# Mutating a helical minibinder against a bacterial phosphate-binding protein

The target, a bacterial phosphate-binding protein: MRYIALVLAAALLTACGGNTQPVTAGSPGTVAPGQPLQINGAGATFPNPIYSKWFSEYNKLHPDIRINYQSIGSGGGIQQVTNHTVFFGATDGPMNEEQLKAAPGIMHFPTVLGAVVPVYNIPGVTGELKFTGPVLADIYLGKIKKWNDPALAKLNSGVKLPATDITIVHRSDGSGTTYIFVDYLSKVSPQFKSDVGVSTSVKWPAGVGGKGNEGVSGLVTQTPGSIGYVELIYALQNKIPFGSVQNAASEFVKGSTDSVTKAAAGATIPSDFRVSITNATGAGAYPISSFTWILLYQDPMDKASGKAMVDFMHWALTDGQKFAPDLGYAPLPANVVMMEMAALDTLKAS

The starting binder, 89 residues long: SFLERYAAMNEDELRAEHKRVVAAVLELNKQIAAVQRRSEALDRQQQEQGGPSEEIDRQQAANARELARLQALLAVENEKYMILRALLQ

The two are predicted to dock like this:
Amino acid sequence: MRYIALVLAAALLTACGGNTQPVTAGSPGTVAPGQPLQINGAGATFPNPIYSKWFSEYNKLHPDIRINYQSIGSGGGIQQVTNHTVFFGATDGPMNEEQLKAAPGIMHFPTVLGAVVPVYNIPGVTGELKFTGPVLADIYLGKIKKWNDPALAKLNSGVKLPATDITIVHRSDGSGTTYIFVDYLSKVSPQFKSDVGVSTSVKWPAGVGGKGNEGVSGLVTQTPGSIGYVELIYALQNKIPFGSVQNAASEFVKGSTDSVTKAAAGATIPSDFRVSITNATGAGAYPISSFTWILLYQDPMDKASGKAMVDFMHWALTDGQKFAPDLGYAPLPANVVMMEMAALDTLKAS
Amino acid sequence: SFLERYAAMNEDELRAEHKRVVAAVLELNKQIAAVQRRSEALDRQQQEQGGPSEEIDRQQAANARELARLQALLAVENEKYMILRALLQ
Repeated sequence: MRYIALVLAAALLTACGGNTQPVTAGSPGTVAPGQPLQINGAGATFPNPIYSKWFSEYNKLHPDIRINYQSIGSGGGIQQVTNHTVFFGATDGPMNEEQLKAAPGIMHFPTVLGAVVPVYNIPGVTGELKFTGPVLADIYLGKIKKWNDPALAKLNSGVKLPATDITIVHRSDGSGTTYIFVDYLSKVSPQFKSDVGVSTSVKWPAGVGGKGNEGVSGLVTQTPGSIGYVELIYALQNKIPFGSVQNAASEFVKGSTDSVTKAAAGATIPSDFRVSITNATGAGAYPISSFTWILLYQDPMDKASGKAMVDFMHWALTDGQKFAPDLGYAPLPANVVMMEMAALDTLKAS
Repeated sequence: SFLERYAAMNEDELRAEHKRVVAAVLELNKQIAAVQRRSEALDRQQQEQGGPSEEIDRQQAANARELARLQALLAVENEKYMILRALLQ
């Protein structure tokens, strides 16, 4: 058994503010004498619950490594990793070609899968509502304005829907959860694709913005008549009602570990891991399913931090996967794990 | 077995072999993705033509055989990878 080589990391990063020694909090890749190696990341709120669990569990195993994460949204995470203000980013929407050009050598590493679910607050309605993609698109286009609209009532004939106006809740920040949601809606609604499109930040025709999955969860909980979209764990933890969505096999499916796993089955995984699995065709697949990614440079600025992140990722992709179902995420397919393990070993971290 | 062969190697030899295996895994994954993209393109072509054709069926059968061959090679390299990772820990 080998000892951890991280003991030899001696790189110094000069902190702002004059002649004092570097401060480890908030500073990427610097190890002060007698302090653990601090590694800072930022990004997606979608995976924050499992990343918080992983960083805590990993620190118990490796007390000399502390990974800090700012849950600021995928847009902010991409911006900070591109500008090198954090060591790693995290996003639920893969970087586009212009973003890749601005961050040469950035790599995408899937960590888990999750579901984006329609959450609502309708007085007198606590059960599961059924949605189709076109109906969700028409809600977010502002075409369906009331909960008792015939399109919603037809799908939910056993439910007494009120004449209450729909208050649309969307994200106010650059959001990978938004990216997944609008990616799905653009596949199932040509008008949504034309009018809104696919991005982490879109021009919404209507509604109010919440910051992060947390902010959308809070606004929906506090706003009678509202609809929003969040990663599944935020609906489960806050006990917010959420609906089923019709998949490409014409089944109404609720987001779960199982239905997300089925959405990932049979996916063609490109060598750069940048893939969309929304509206998957398999039976039982939840249609608003996605990977989430950690972003790492192939040639990291700090070798010790690079080595530590590779070792962390190897753990997360193996032993760490067992925590995914407990938090409502789906673990990675075995073939994806093997692809990533090999790709991580190409980082110039030693 | 791979385990027996690798257990006889020194650390420098194991690291060199690990590098070769990683490169092989990455190359095989690239080739698998390329075959899958060709099969997807043939599916789109069949849809555009309004149904099956004998030539598309023949090309899909050839792609399926190539995919199976590449996946069998990848399974071998993945086994090597896991043994080397365990020995180099």

The site lay mainly along a helix near the target's C-terminus, where M338, M339, M341, A342 and A343 formed a nonpolar patch, with D345 and T346 at one end. Target H314, on another helix, and the loop from T268 to P270 flanked it. All structures and binding outcomes here come from computation, and none was measured.

Binder helix 2 ran across this patch. Its H18 hydrogen-bonded to target D345, while V22, V25 and L26 gathered around target A342. Further along, binder N29 met target M339, and binder Q36 and E40 reached target T268. From helix 3, N78 and M82 lay against target M338, R85 against target M341, and Y81 hydrogen-bonded to both target D345 and the M341 backbone.

Each trial was built on the best design so far and compared with it. I call that design the reference.

## Trial 1: A7→Q and V25→I

The variant with A7→Q and V25→I was predicted to bind more strongly than the starting design. Binder position 7, in helix 1, had no persistent contact with the target as either residue. Position 25 rested against target A342 before and after. Isoleucine's extra carbon may have filled space beside that small alanine, although neither mutation was tested alone. Both were carried into the new reference.

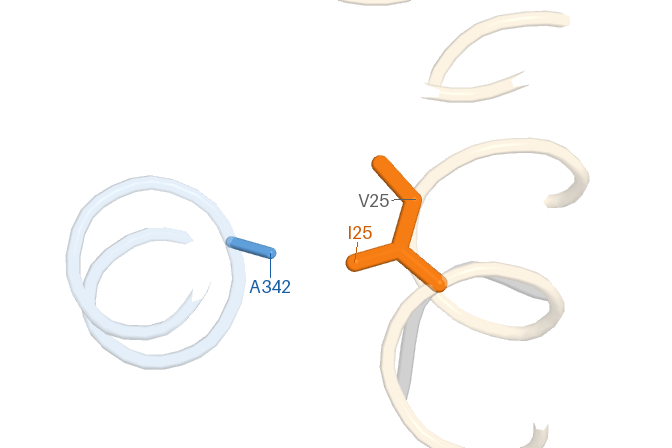
V25→I beside target A342, with the old side chain gray, the new one orange and the target blue. Dashes in these pictures mark polar contacts in a single prediction; the text follows the consensus of the predictions, so the two can differ.

## Trial 2: E40→S and Y81→V

Relative to the reference, E40→S with Y81→V made a far poorer predicted binder, and both were dropped. Binder E40 had hydrogen-bonded to target T268. Binder Y81 had lain against target M338, M341 and D345 while making its two hydrogen bonds. The variant could not be placed reliably on the target, so its contacts are unknown. Shortening both side chains plausibly loosened both ends of the interface, but this trial could not apportion the loss.

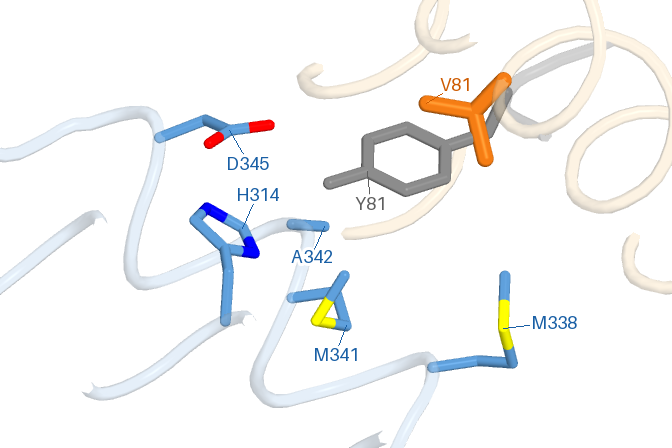
Y81→V, overlaid on the reference pose, with target H314, M338, M341, A342 and D345.

## Trial 3: Y81→P

The binder carrying Y81→P fell far short of the reference in computed binding and was discarded. No dependable complex emerged. Proline has neither the aromatic ring that covered target M338 and M341 nor a hydroxyl to offer target D345. It also lacks a backbone amide hydrogen, so it may have distorted binder helix 3 as well.

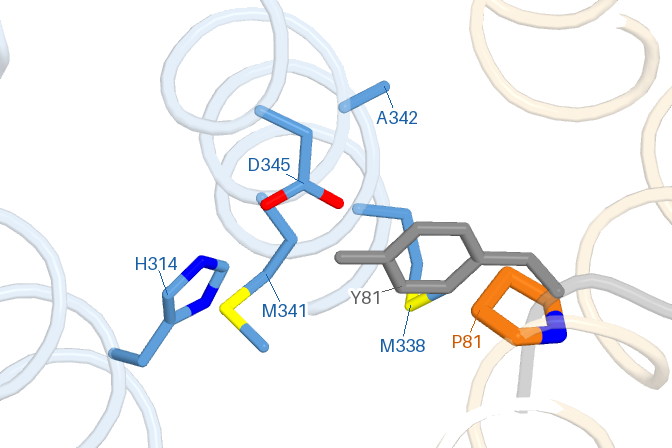
Y81→P, superimposed on the reference pose, with target H314, M338, M341, A342 and D345.

## Trial 4: V22→T and L26→I

With V22→T and L26→I, the modelled interaction lost strength against the reference, which stayed unchanged. Binder T22 still touched target A342, as valine had. Binder L26 had spanned target A342 and A343, whereas I26 reached only A342. The cost could have come from that lost contact, from a hydroxyl entering a nonpolar cluster, or from both.

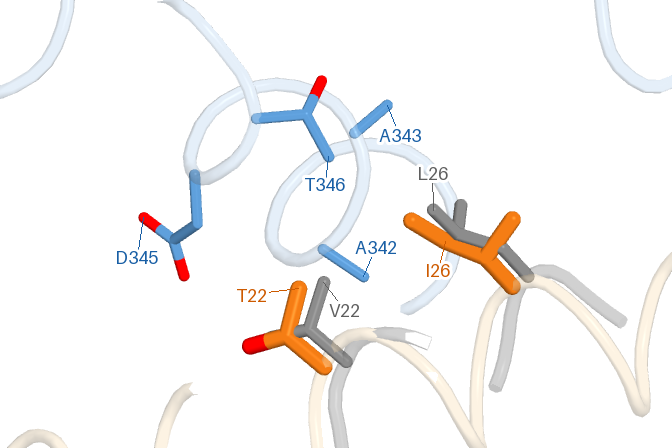
V22→T and L26→I with target A342, A343, D345 and T346.

## Trial 5: R85→L

Once R85→L was made, the binder was expected to grip the target far more loosely than the reference did. In the reference, R85 on binder helix 3 lay against target H314 and M341 and hydrogen-bonded to H314. The leucine variant had no trustworthy placement. Arginine offers a long aliphatic stem and a polar tip, and I suspect leucine's nonpolar surface could not make up for the lost reach and polarity. R85 stayed.

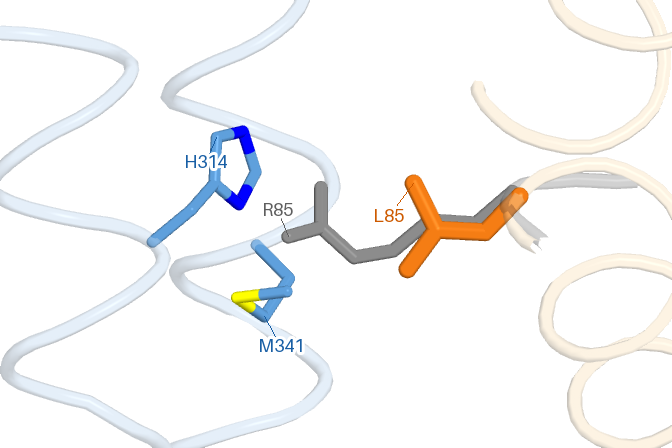
R85→L, overlaid on the reference pose, with target H314 and M341.

## Trial 6: R37→F

The R37→F variant was predicted to bind more strongly and became the reference. Neither residue at this position in binder helix 2 held a steady target contact in this comparison, so the contacts did not explain the gain. In later models F37 lay against target T268 and P270. An aromatic ring suits a proline surface, which suggests a reason without establishing it.

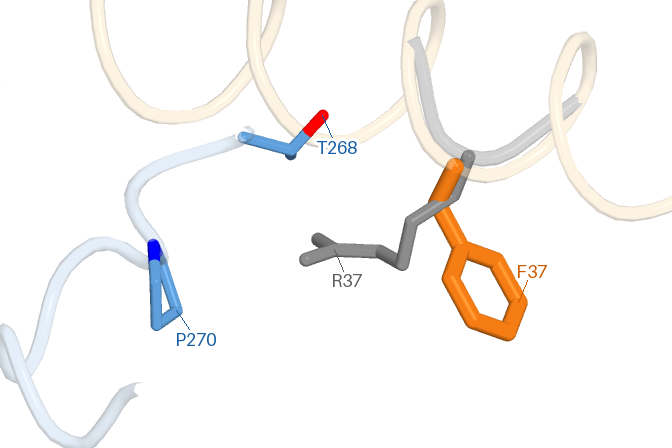
R37→F with target T268 and P270.

## Trial 7: L26→Q

Compared with the reference, L26→Q made a much poorer binder in the prediction and was not kept. Binder L26 had sat against target A342 and A343, while glutamine only grazed target A343 and T346. Alanine methyl groups give an amide nothing to hydrogen-bond with, so the mutation probably surrendered nonpolar packing for little return.

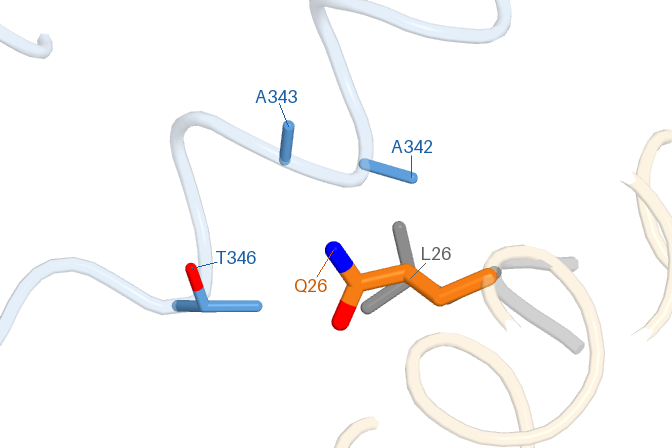
L26→Q with target A342, A343 and T346.

## Trial 8: V22→T

Carrying V22→T alone, the binder greatly underperformed the reference in modelled binding, so valine was retained. Both residues contacted target A342. They are nearly the same shape, which points to polarity: threonine replaces a methyl with a hydroxyl that is costly to bury. The loss was larger than in trial 4, but the reference had changed, so this did not show that L26→I compensated.

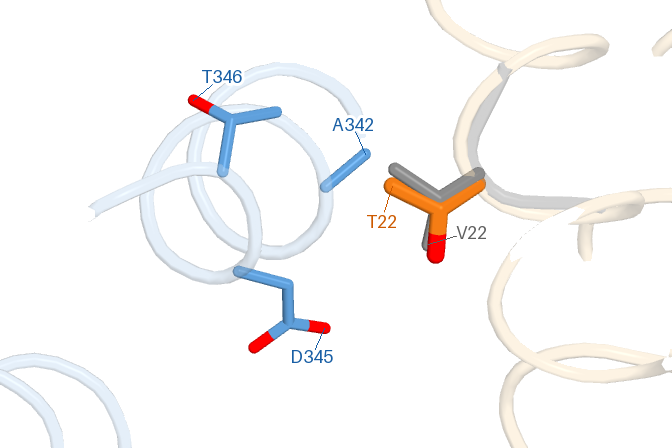
V22→T with target A342, D345 and T346.

## Trial 9: N29→S

The computed interaction of the N29→S variant gained strength over the reference, and the mutation was carried forward. Binder position 29 leaned on target M339 both before and after, so no new partner accounted for the gain. Perhaps the smaller serine accommodated the methionine more easily, or buried less polar surface against it.

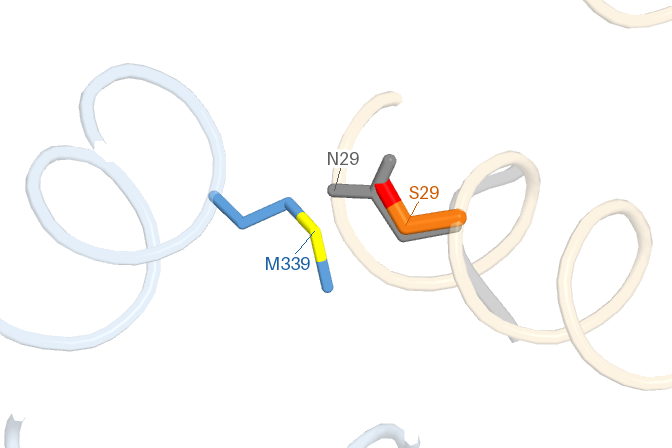
N29→S with target M339.

## Trial 10: N78→M and Y81→K

After N78→M and Y81→K, the binder was predicted to hold the target far more loosely, and neither was kept. Binder N78 had touched target M338, close to where Y81 bridged target M338, M341 and D345. The variant's position on the target was uncertain. Methionine might suit M338, and lysine might pair with D345, yet together they failed to replace the original pair. Losing the tyrosine seems the likelier cause, though N78→M was never tried alone.

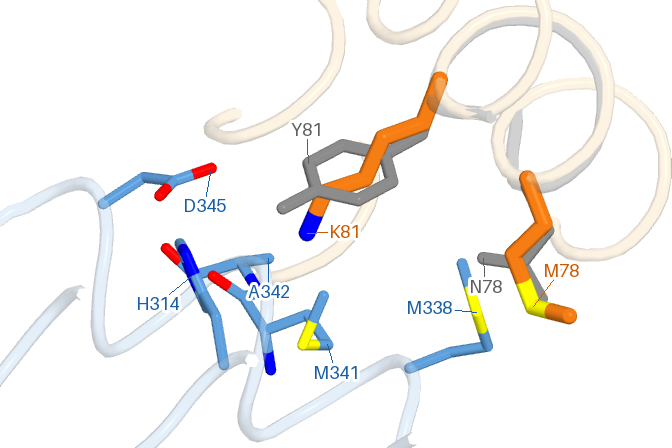
N78→M and Y81→K, overlaid on the reference pose, with target H314, M338, M341, A342 and D345.

## Trial 11: S29→L and F37→Q

The variant with S29→L and F37→Q was predicted to bind far less strongly, leaving the reference in place. Binder S29 had contacted target M339, and binder F37 had covered target T268 and P270. No reliable arrangement was found for the variant. Leucine may have crowded M339, and glutamine may have given up the ring's packing on the loop, but the two effects could not be separated.

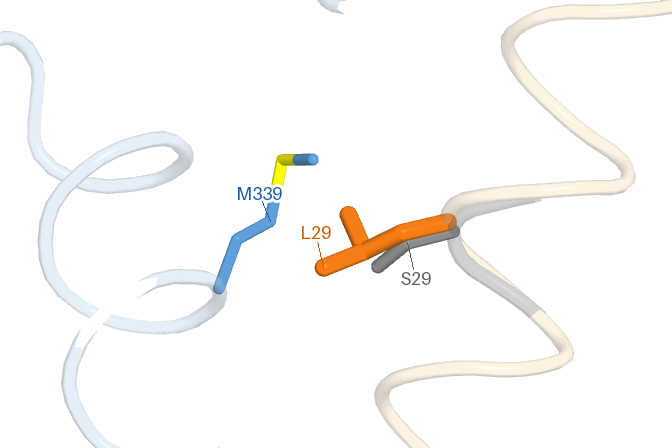
S29→L, superimposed on the reference pose, with target M339.

## Trial 12: Y81→V

On its own, Y81→V made a far poorer predicted binder than the reference and was rejected. Again the complex could not be modelled with confidence. Valine is probably too short to span target M338, M341 and D345, and its side chain makes no hydrogen bonds. With binder E40 intact, replacing the tyrosine was sufficient for a large loss. The effect of E40→S in trial 2 remained unknown.

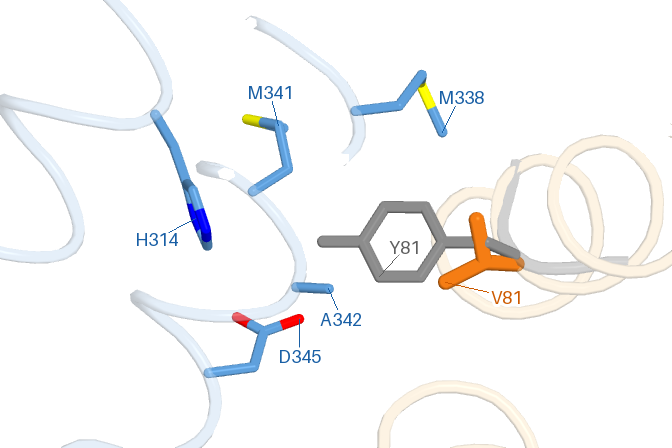
Y81→V alone, overlaid on the reference pose, with target H314, M338, M341, A342 and D345.

## Trial 13: A33→L

The binder carrying A33→L underperformed the reference in computed binding, and alanine stayed. A33, on binder helix 2, had only brushed target T268 and I269, whereas leucine rested against target P270. A more substantial contact therefore did not mean better predicted binding. The added bulk may have disturbed how the helix sat against the loop.

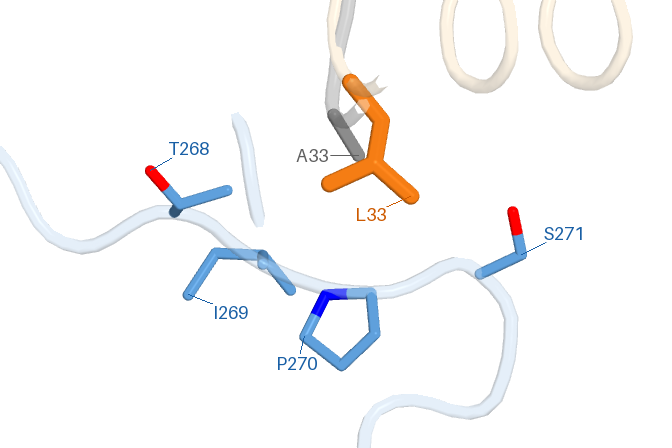
A33→L with target T268, I269, P270 and S271.

## Trial 14: V22→H

With V22→H, the modelled interaction lost much of the reference's strength, and the mutation was dropped. Binder V22 had fitted against target A342, while the histidine variant gave no credible binding geometry. Histidine is both larger and more polar than valine. Taken with the threonine result, this suggests the position tolerates polarity poorly, with size a possible further penalty.

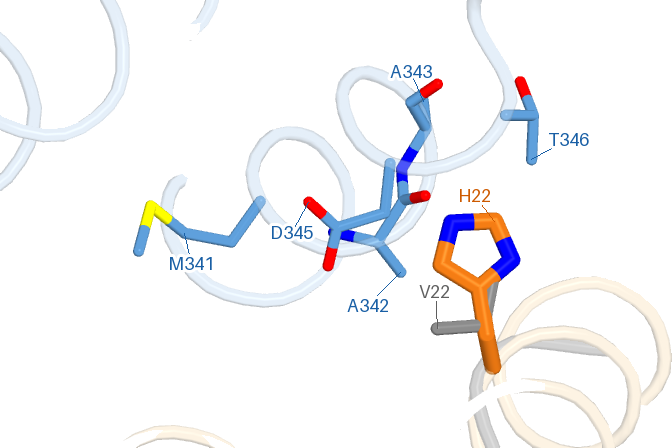
V22→H, overlaid on the reference pose, with target M341, A342, A343, D345 and T346.

## The final design and what the target wants

The best design was the one from trial 9, carrying A7→Q, V25→I, N29→S and R37→F. It was predicted to bind far better than the start, with a confidently modelled interface.

Its sequence: SFLERYQAMNEDELRAEHKRVVAAILELSKQIAAVQFRSEALDRQQQEQGGPSEEIDRQQAANARELARLQALLAVENEKYMILRALLQ

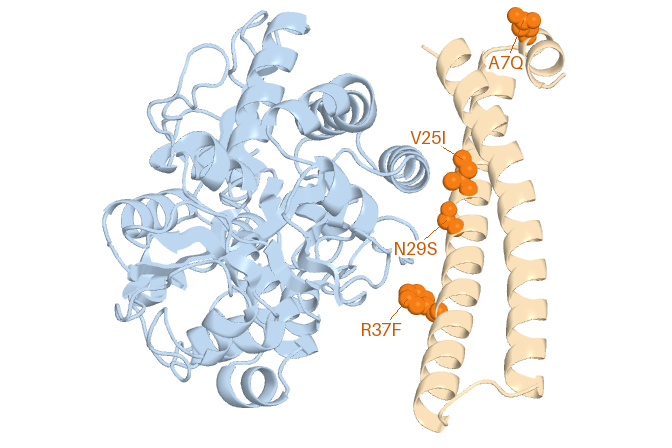
The final complex, with the target pale blue, the binder pale orange and the side chains that differ from the start as orange spheres.

The predictions favor aliphatic side chains around target A342 and A343, supplied here by binder V22, I25 and L26. On binder helix 3 they favor tyrosine at 81, which combines packing on target M338 and M341 with hydrogen bonds to D345 and the M341 backbone, and arginine over leucine at 85. Along helix 2 they favor small residues at 29 and 33, and phenylalanine at 37 beside target P270. Binder H18, Q36, E40, N78 and M82 also made contacts, but their individual importance was not tested.

The changes to avoid, by these predictions, are polar residues at binder positions 22 and 26, replacement of Y81, and extra bulk at 33 and possibly at 29.